Biochemist: The target is an Hpt domain-containing protein from a Gemmatimonadales bacterium.

Target sequence: MTEPESGGPLLDPAAFVRLREWGGDELLRKMIELFIQNTPARMDQIRTGVTDGDADAIERGAHSLKSSCGNLGAEQTRALAQRMETLGEESRLDEARALLPELDTTYDATLRAMIQARDRNVKEKTE

Starting nanobody sequence: QVQLQESGGGLVQAGGSLRLSCAASGNISDTDPVGWYRQAPGKERELVAGIFYLGAIAYADSVKGRFTISRDNAKNTVYLQMNSLKPEDTAVYYCAVILNILLVDTEEGGYWGQGTQVTVSS

Here is the predicted structure of the unmutated complex.
Amino acid sequence: MTEPESGGPLLDPAAFVRLREWGGDELLRKMIELFIQNTPARMDQIRTGVTDGDADAIERGAHSLKSSCGNLGAEQTRALAQRMETLGEESRLDEARALLPELDTTYDATLRAMIQARDRNVKEKTE
Amino acid sequence: QVQLQESGGGLVQAGGSLRLSCAASGNISDTDPVGWYRQAPGKERELVAGIFYLGAIAYADSVKGRFTISRDNAKNTVYLQMNSLKPEDTAVYYCAVILNILLVDTEEGGYWGQGTQVTVSS
Repeated sequence: MTEPESGGPLLDPAAFVRLREWGGDELLRKMIELFIQNTPARMDQIRTGVTDGDADAIERGAHSLKSSCGNLGAEQTRALAQRMETLGEESRLDEARALLPELDTTYDATLRAMIQARDRNVKEKTE
Repeated sequence: QVQLQESGGGLVQAGGSLRLSCAASGNISDTDPVGWYRQAPGKERELVAGIFYLGAIAYADSVKGRFTISRDNAKNTVYLQMNSLKPEDTAVYYCAVILNILLVDTEEGGYWGQGTQVTVSS
């Protein structure tokens, strides 16, 4: 297995630190839960947009995924989502189709890491 | 591209109220965090109030209970109601849409307004 050199972790912990500073563990937990609950639909919007040749759907789904990732430190998926957003905005559908497998794979890994992060943050409660 | 225009700043007596408005031109998704930040002379820019991903709201401890953030999606506008103002609230207030929390202090991290001065006199 070869890790990309663009990397760093799938979830940069500096984002979690900043969210805790801004709104405590409650903001962080809520943001993680909303990511898990809502980003699958954004990824589906992108997939469907590629299949249907719907540049607007690609752009809108990619923008939402980019924002969700950027606010939780998921930089690898954020960067791919930004590239996908640009391709949708410019109606570069063949390039969007070519990028989709990498975005899909990276997003799946990011979602799994986010679920693990949720589980770690549950341990920080006094239970 | 998105442009943000703040309004509603000014000079106010301690204990008074102001309402800041941030009108956005362009497409802002419901998932984009939007909020108010402030910077007093010699201090770092700090979050005042934000509406985060899908409606999660946070306030700085120093303004909790006094300030209220709200959003009107139909008007593409974000508001900050500031009550019980104190001299310590004096700062330039910025509206921002944050695209990357790791880059929030840079031009690549989001869209920022030009800022509006709020001055609270004793």

Structural biologist: Every structure and binding outcome here comes from a model, and none is measured.

Biochemist: Numbering sequentially along each chain, where does glutamate in place of the nanobody's Leu102 land relative to the starting baseline?

Structural biologist: Below it in predicted binding. This CDR3 leucine lies against the target's Asp12, Ala14 and Ala15. Glutamate loses Ala14 and brings a negative charge close to Asp12, so repulsion is a likely cause.

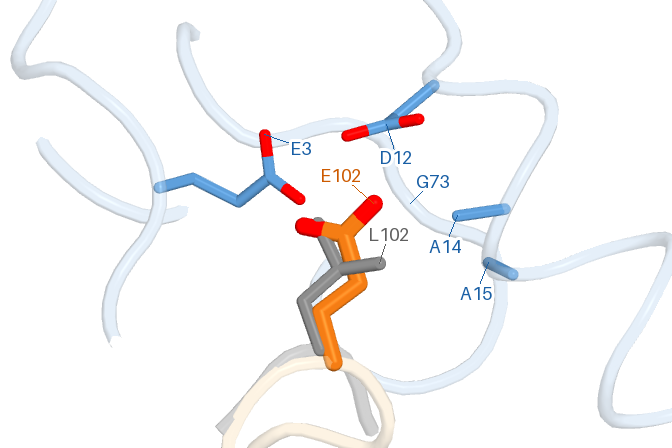
Glutamate in place of Leu102 near Asp12, Ala14 and Ala15, with the old side chain gray, the new one orange and target residues blue. Dashes in these pictures mark polar contacts in a single prediction; the text goes by what most predictions agree on, which may be fewer bonds.

Biochemist: What is the expected outcome of alanine in place of Ile101, also in CDR3?

Structural biologist: Binding is likely impaired. Isoleucine nestles among the target's Ala15, Arg18, Leu19, Trp22 and Asn71, while its backbone hydrogen-bonds to Arg18 and the backbone of Gly70. The alanine candidate has no reliable placement, so its contacts are unknown, but a methyl group is probably too small for this site.

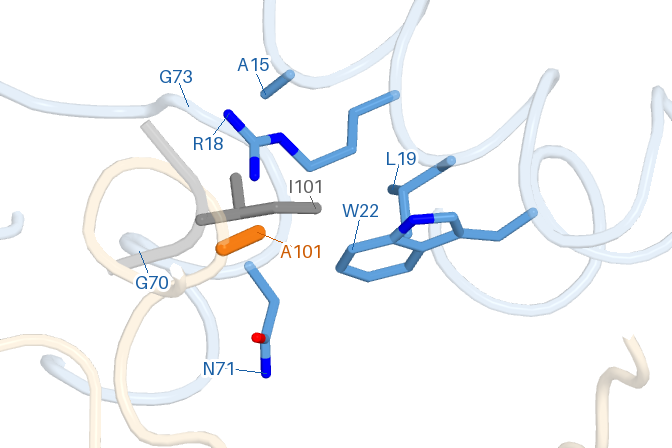
Alanine in place of Ile101, with the target's Ala15, Arg18, Leu19 and Trp22.

Biochemist: Does glutamate in place of Ile101 enhance binding?

Structural biologist: No, predicted binding is greatly diminished. Again the model cannot place the nanobody with any certainty. Judging from isoleucine's surroundings, burying a charge beside the target's Leu19 and Trp22 would be costly. Isoleucine stays.

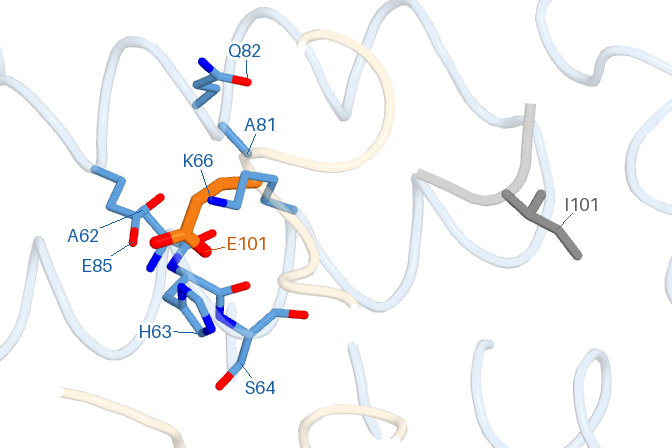
Glutamate in place of Ile101, overlaid on the earlier design's pose, with the target's His63, Ser64, Lys66 and Glu85.

Biochemist: Where does tryptophan in place of Thr31, in CDR1, land?

Structural biologist: Above the baseline in the prediction, so it is carried forward. Threonine touches the target's Ser64 and makes a backbone hydrogen bond to Ser67. Tryptophan keeps both and reaches Asn38, Thr39, Arg42 and Ser68, its broad ring apparently covering unused surface. The backbone of the nanobody's Ile98 also gains a hydrogen bond to the target's Asn71.

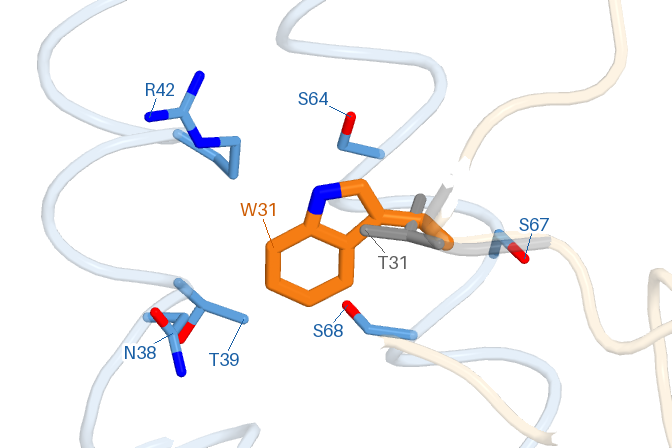
Tryptophan in place of Thr31, with the target's Asn38, Thr39, Arg42, Ser64 and Ser68.

Biochemist: What should we expect from asparagine in place of Leu102?

Structural biologist: Likely improved binding, and this becomes the baseline. Where leucine offers only nonpolar contact, asparagine hydrogen-bonds to the target's Asp12 and the backbone of Ala15, still resting against that alanine. A neutral amide can donate to a carboxylate, which may explain why it suits a spot that glutamate does not. The nanobody's Tyr53 also picks up the target's Asn71.

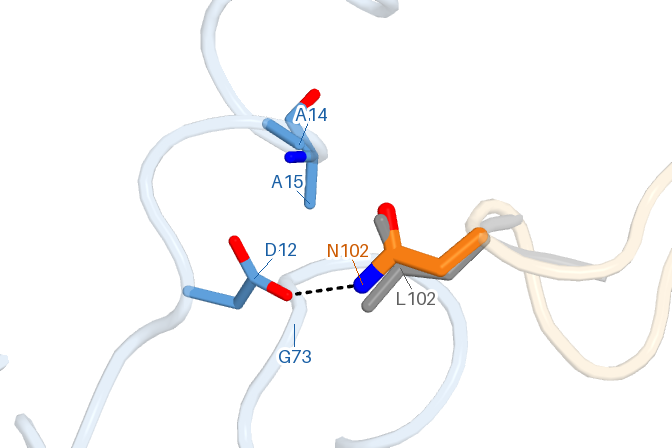
Asparagine in place of Leu102, with the target's Asp12, Ala14 and Ala15.

Biochemist: Is binding enhanced by serine in place of Pro33, in CDR1?

Structural biologist: Yes, the model predicts so, and serine joins the baseline. Proline only leans on the target's Asn71, whereas serine hydrogen-bonds to it, a plausible source of the gain. Elsewhere, the nanobody's Tyr53 gains contact with the target's Leu72, while its Asp32 gives up a hydrogen bond to Ser67.

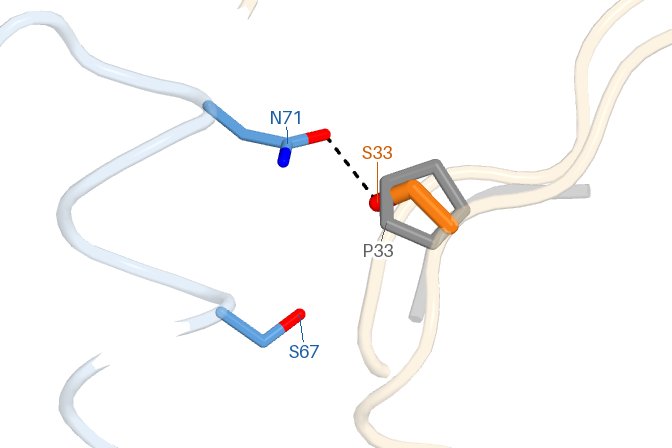
Serine in place of Pro33, with the target's Ser67 and Asn71.

Biochemist: How does glutamate in place of Asn100, in CDR3, compare?

Structural biologist: It is predicted to be on par, so asparagine stays. Asparagine hydrogen-bonds to the target's Glu75. Glutamate trades that for a salt bridge with Arg78, but also sits near the like charge of Glu75. These effects may offset each other, or the position may simply matter little.

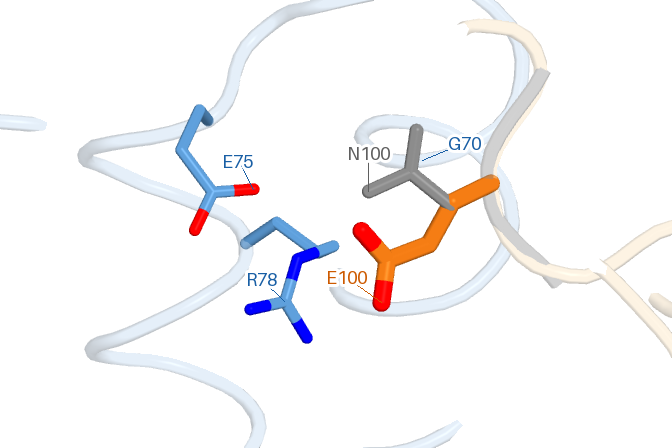
Glutamate in place of Asn100, with the target's Glu75 and Arg78.

Biochemist: What is the forecast for tyrosine in place of Asp32, in CDR1?

Structural biologist: Binding is likely much impaired. Aspartate sits against the target's His63 and hydrogen-bonds to it, while tyrosine only grazes His63 and Ser67. Despite new contacts elsewhere, the nanobody's Trp31 loses Asn38 and Thr39, and its Phe52 loses Leu19. The bulky ring seems to sacrifice a polar pairing and unsettle the wider fit.

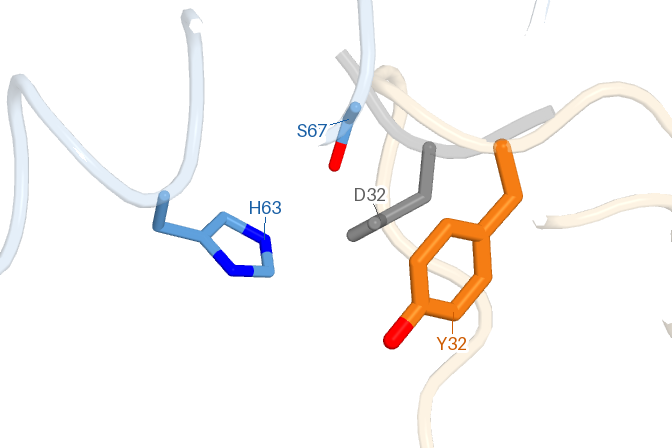
Tyrosine in place of Asp32, with the target's His63 and Ser67.

Biochemist: Does threonine in place of Trp31, restoring the original residue, enhance binding?

Structural biologist: No, computed binding drops sharply. Of tryptophan's partners on the target, threonine keeps only Ser64, and the nanobody's Ile98 loses its backbone bond to Asn71. Its Asp32 regains the bond to Ser67, but that and other gains evidently cannot replace the ring's coverage.

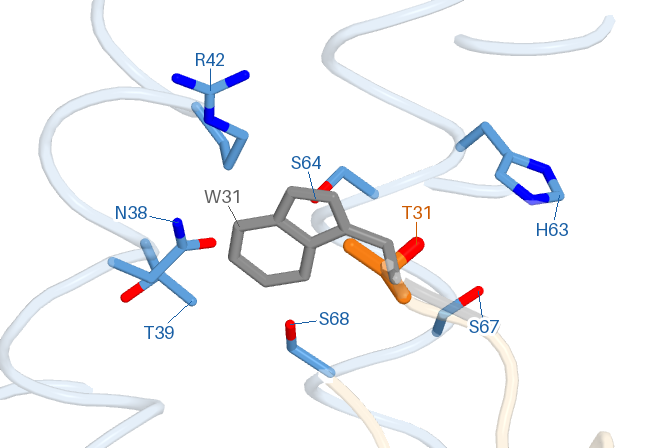
Threonine in place of Trp31, with the target's Asn38, Thr39, Arg42, Ser64 and Ser67.

Biochemist: Where does glutamate in place of Tyr53, in CDR2, fall?

Structural biologist: Far below the baseline in predicted binding. Tyrosine contacts the target's Met31, Leu34, Ser68, Asn71 and Leu72, and hydrogen-bonds to the backbone of Met31. Glutamate keeps only Met31 and Ser68, hydrogen-bonding to the serine. The nanobody's Trp31 also loses some contacts, and Ile98 its backbone bond. This partly greasy patch probably suits an aromatic ring much better than a charge.

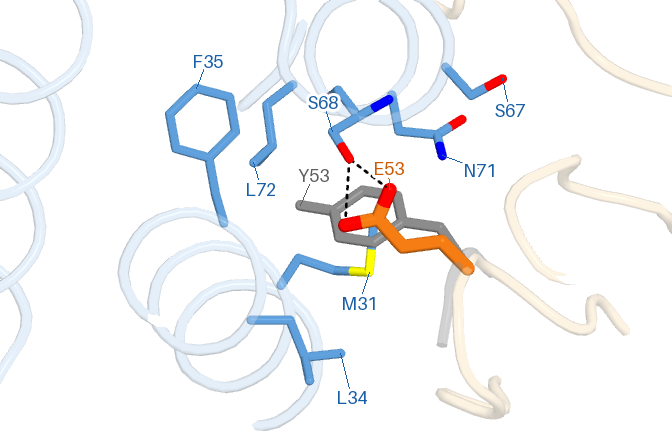
Glutamate in place of Tyr53, with the target's Met31, Leu34, Ser68, Asn71 and Leu72.

Biochemist: What is expected of glutamine in place of Leu99, in CDR3?

Structural biologist: Likely comparable binding, so leucine stays. Leucine only brushes the target's Gly70 and Asn71. Glutamine also comes near Lys66, Ser67 and Arg78, but just as lightly, which suggests that neither side chain contributes much.

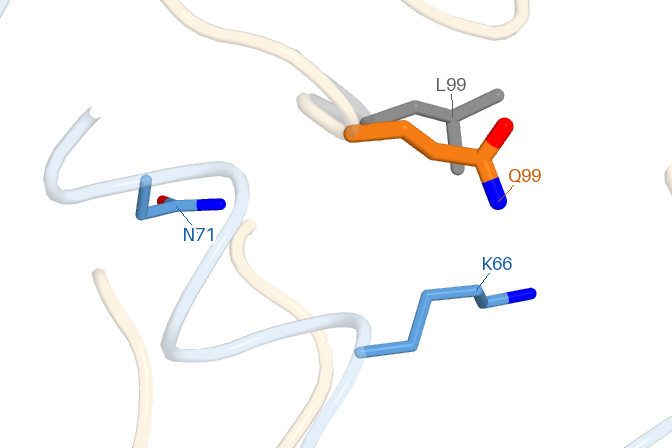
Glutamine in place of Leu99, with the target's Lys66 and Asn71.

Biochemist: Is binding enhanced by aspartate in place of Leu54, in CDR2?

Structural biologist: No, it is predicted to be much weaker. Leucine rests against the target's Leu34 and Asn38. Aspartate hydrogen-bonds to Asn38 but leaves Leu34, and the nanobody's Trp31 loses Asn38, Thr39 and Ser68. The new bond seems a poor exchange for hydrophobic contact and a well-seated tryptophan.

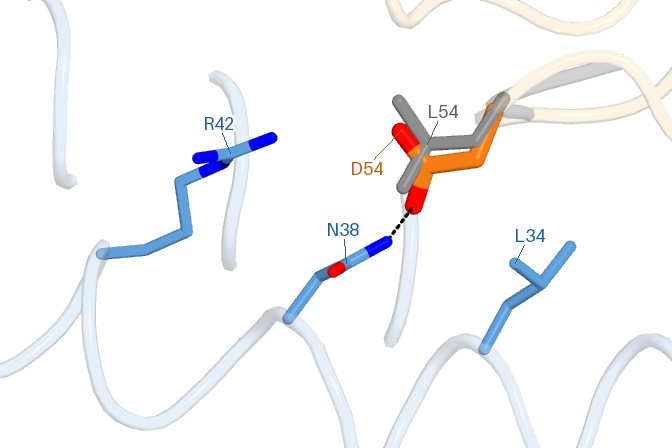
Aspartate in place of Leu54, with the target's Leu34, Asn38 and Arg42.

Biochemist: Where does aspartate in place of Ser33 land?

Structural biologist: Below the baseline, by prediction. Both residues hydrogen-bond to the target's Asn71, so that contact does not explain it. Elsewhere, the nanobody's Phe52 loses Leu19, its Tyr53 loses Leu72, and its Ile98 loses the backbone bond to Asn71. A larger, charged group may be harder to accommodate here.

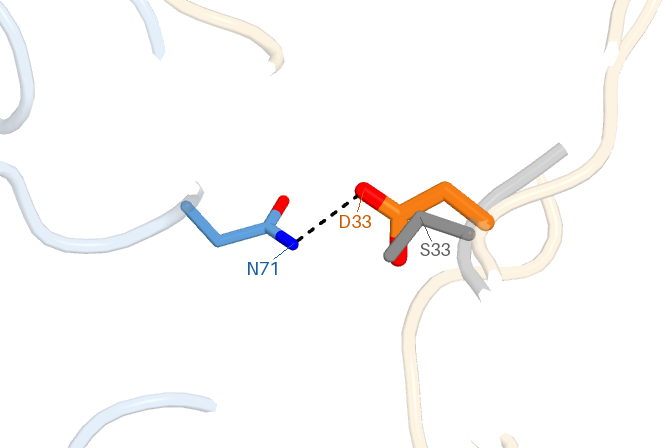
Aspartate in place of Ser33, with the target's Asn71.

Biochemist: What is the expected outcome of histidine in place of Trp31?

Structural biologist: Binding is likely far weaker. Histidine keeps the target's Ser64 and the backbone bond to Ser67, but misses Asn38, Thr39, Arg42 and Ser68. The bond from the nanobody's Ile98 to Asn71 goes too. Together with threonine, this suggests that reach matters and that a small aromatic ring is not enough.

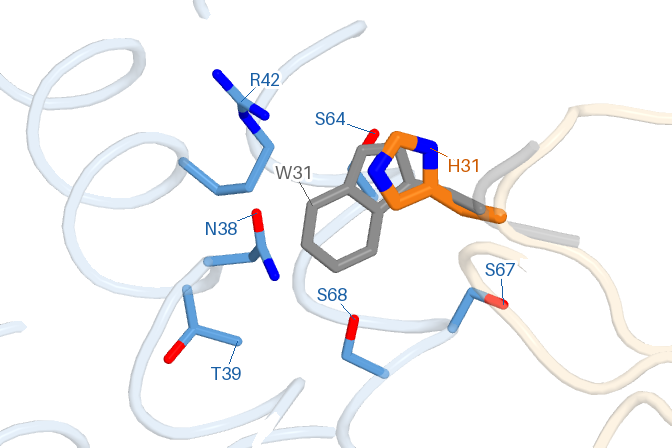
Histidine in place of Trp31, with the target's Asn38, Thr39, Arg42, Ser64 and Ser68.

Biochemist: Does aspartate in place of Asn100 enhance binding?

Structural biologist: No, predicted binding is essentially unaltered, and asparagine stays. Aspartate gives up the hydrogen bond to the target's Glu75 and puts a like charge beside it, without glutamate's salt bridge. The contacts alone would suggest a penalty, so this position appears simply tolerant.

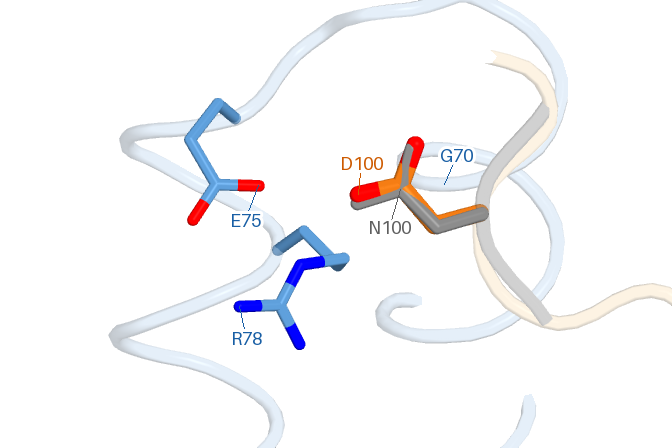
Aspartate in place of Asn100, with the target's Glu75 and Arg78.

Biochemist: Where does proline in place of Ala56, in CDR2, land?

Structural biologist: On par in the model, so alanine stays. Alanine touches the target's Lys30, and proline adds Leu34. However, the nanobody's Tyr53 loses Leu34 and its Ala58 loses Leu27, so contact seems to be redistributed with no net gain.

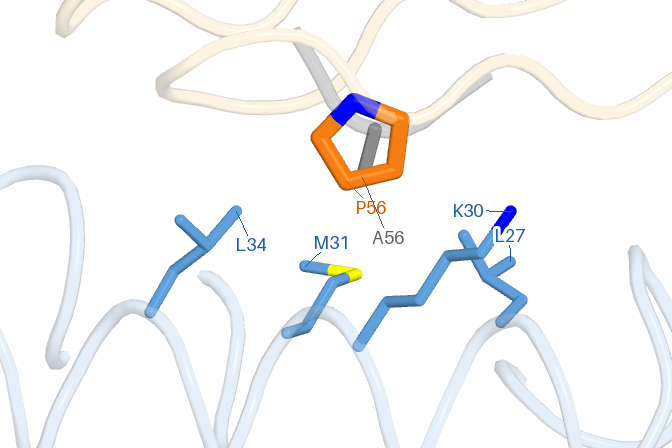
Proline in place of Ala56, with the target's Leu27, Lys30 and Leu34.

Biochemist: Which candidate is best overall?

Structural biologist: The one with tryptophan in place of Thr31, serine in place of Pro33 and asparagine in place of Leu102. It is predicted to bind far better than the starting nanobody, and the model is confident about its interface.

Final sequence: QVQLQESGGGLVQAGGSLRLSCAASGNISDWDSVGWYRQAPGKERELVAGIFYLGAIAYADSVKGRFTISRDNAKNTVYLQMNSLKPEDTAVYYCAVILNINLVDTEEGGYWGQGTQVTVSS

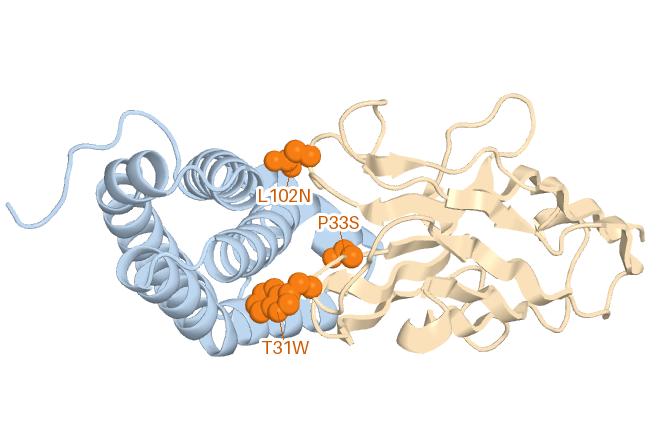
The whole final complex, with the target pale blue, the nanobody pale orange and the side chains that differ from the start as orange spheres.

Biochemist: What does this target want from a binder?

Structural biologist: The predictions favor large or hydrophobic side chains at the nanobody's main anchors. Trp31 spans the target surface from Asn38 to Ser68, Tyr53 and Leu54 cover the patch around the target's Met31 and Leu34, and Ile101 sits by Leu19 and Trp22. The nanobody's Leu47, Phe52 and Val104 also touch Trp22, and its Asp105 forms a salt bridge with Arg18, though no mutation tests these.

Around those anchors, the predictions favor compact polar residues: Asp32 facing the target's His63, Ser33 facing Asn71, and neutral Asn102 facing Asp12. Nanobody positions 56, 99 and 100 tolerate the mutations tried, without benefit. The changes to avoid are shrinking positions 31 or 101, putting a bulky ring at 32, and placing an acidic side chain at 33, 53, 54, 101 or 102.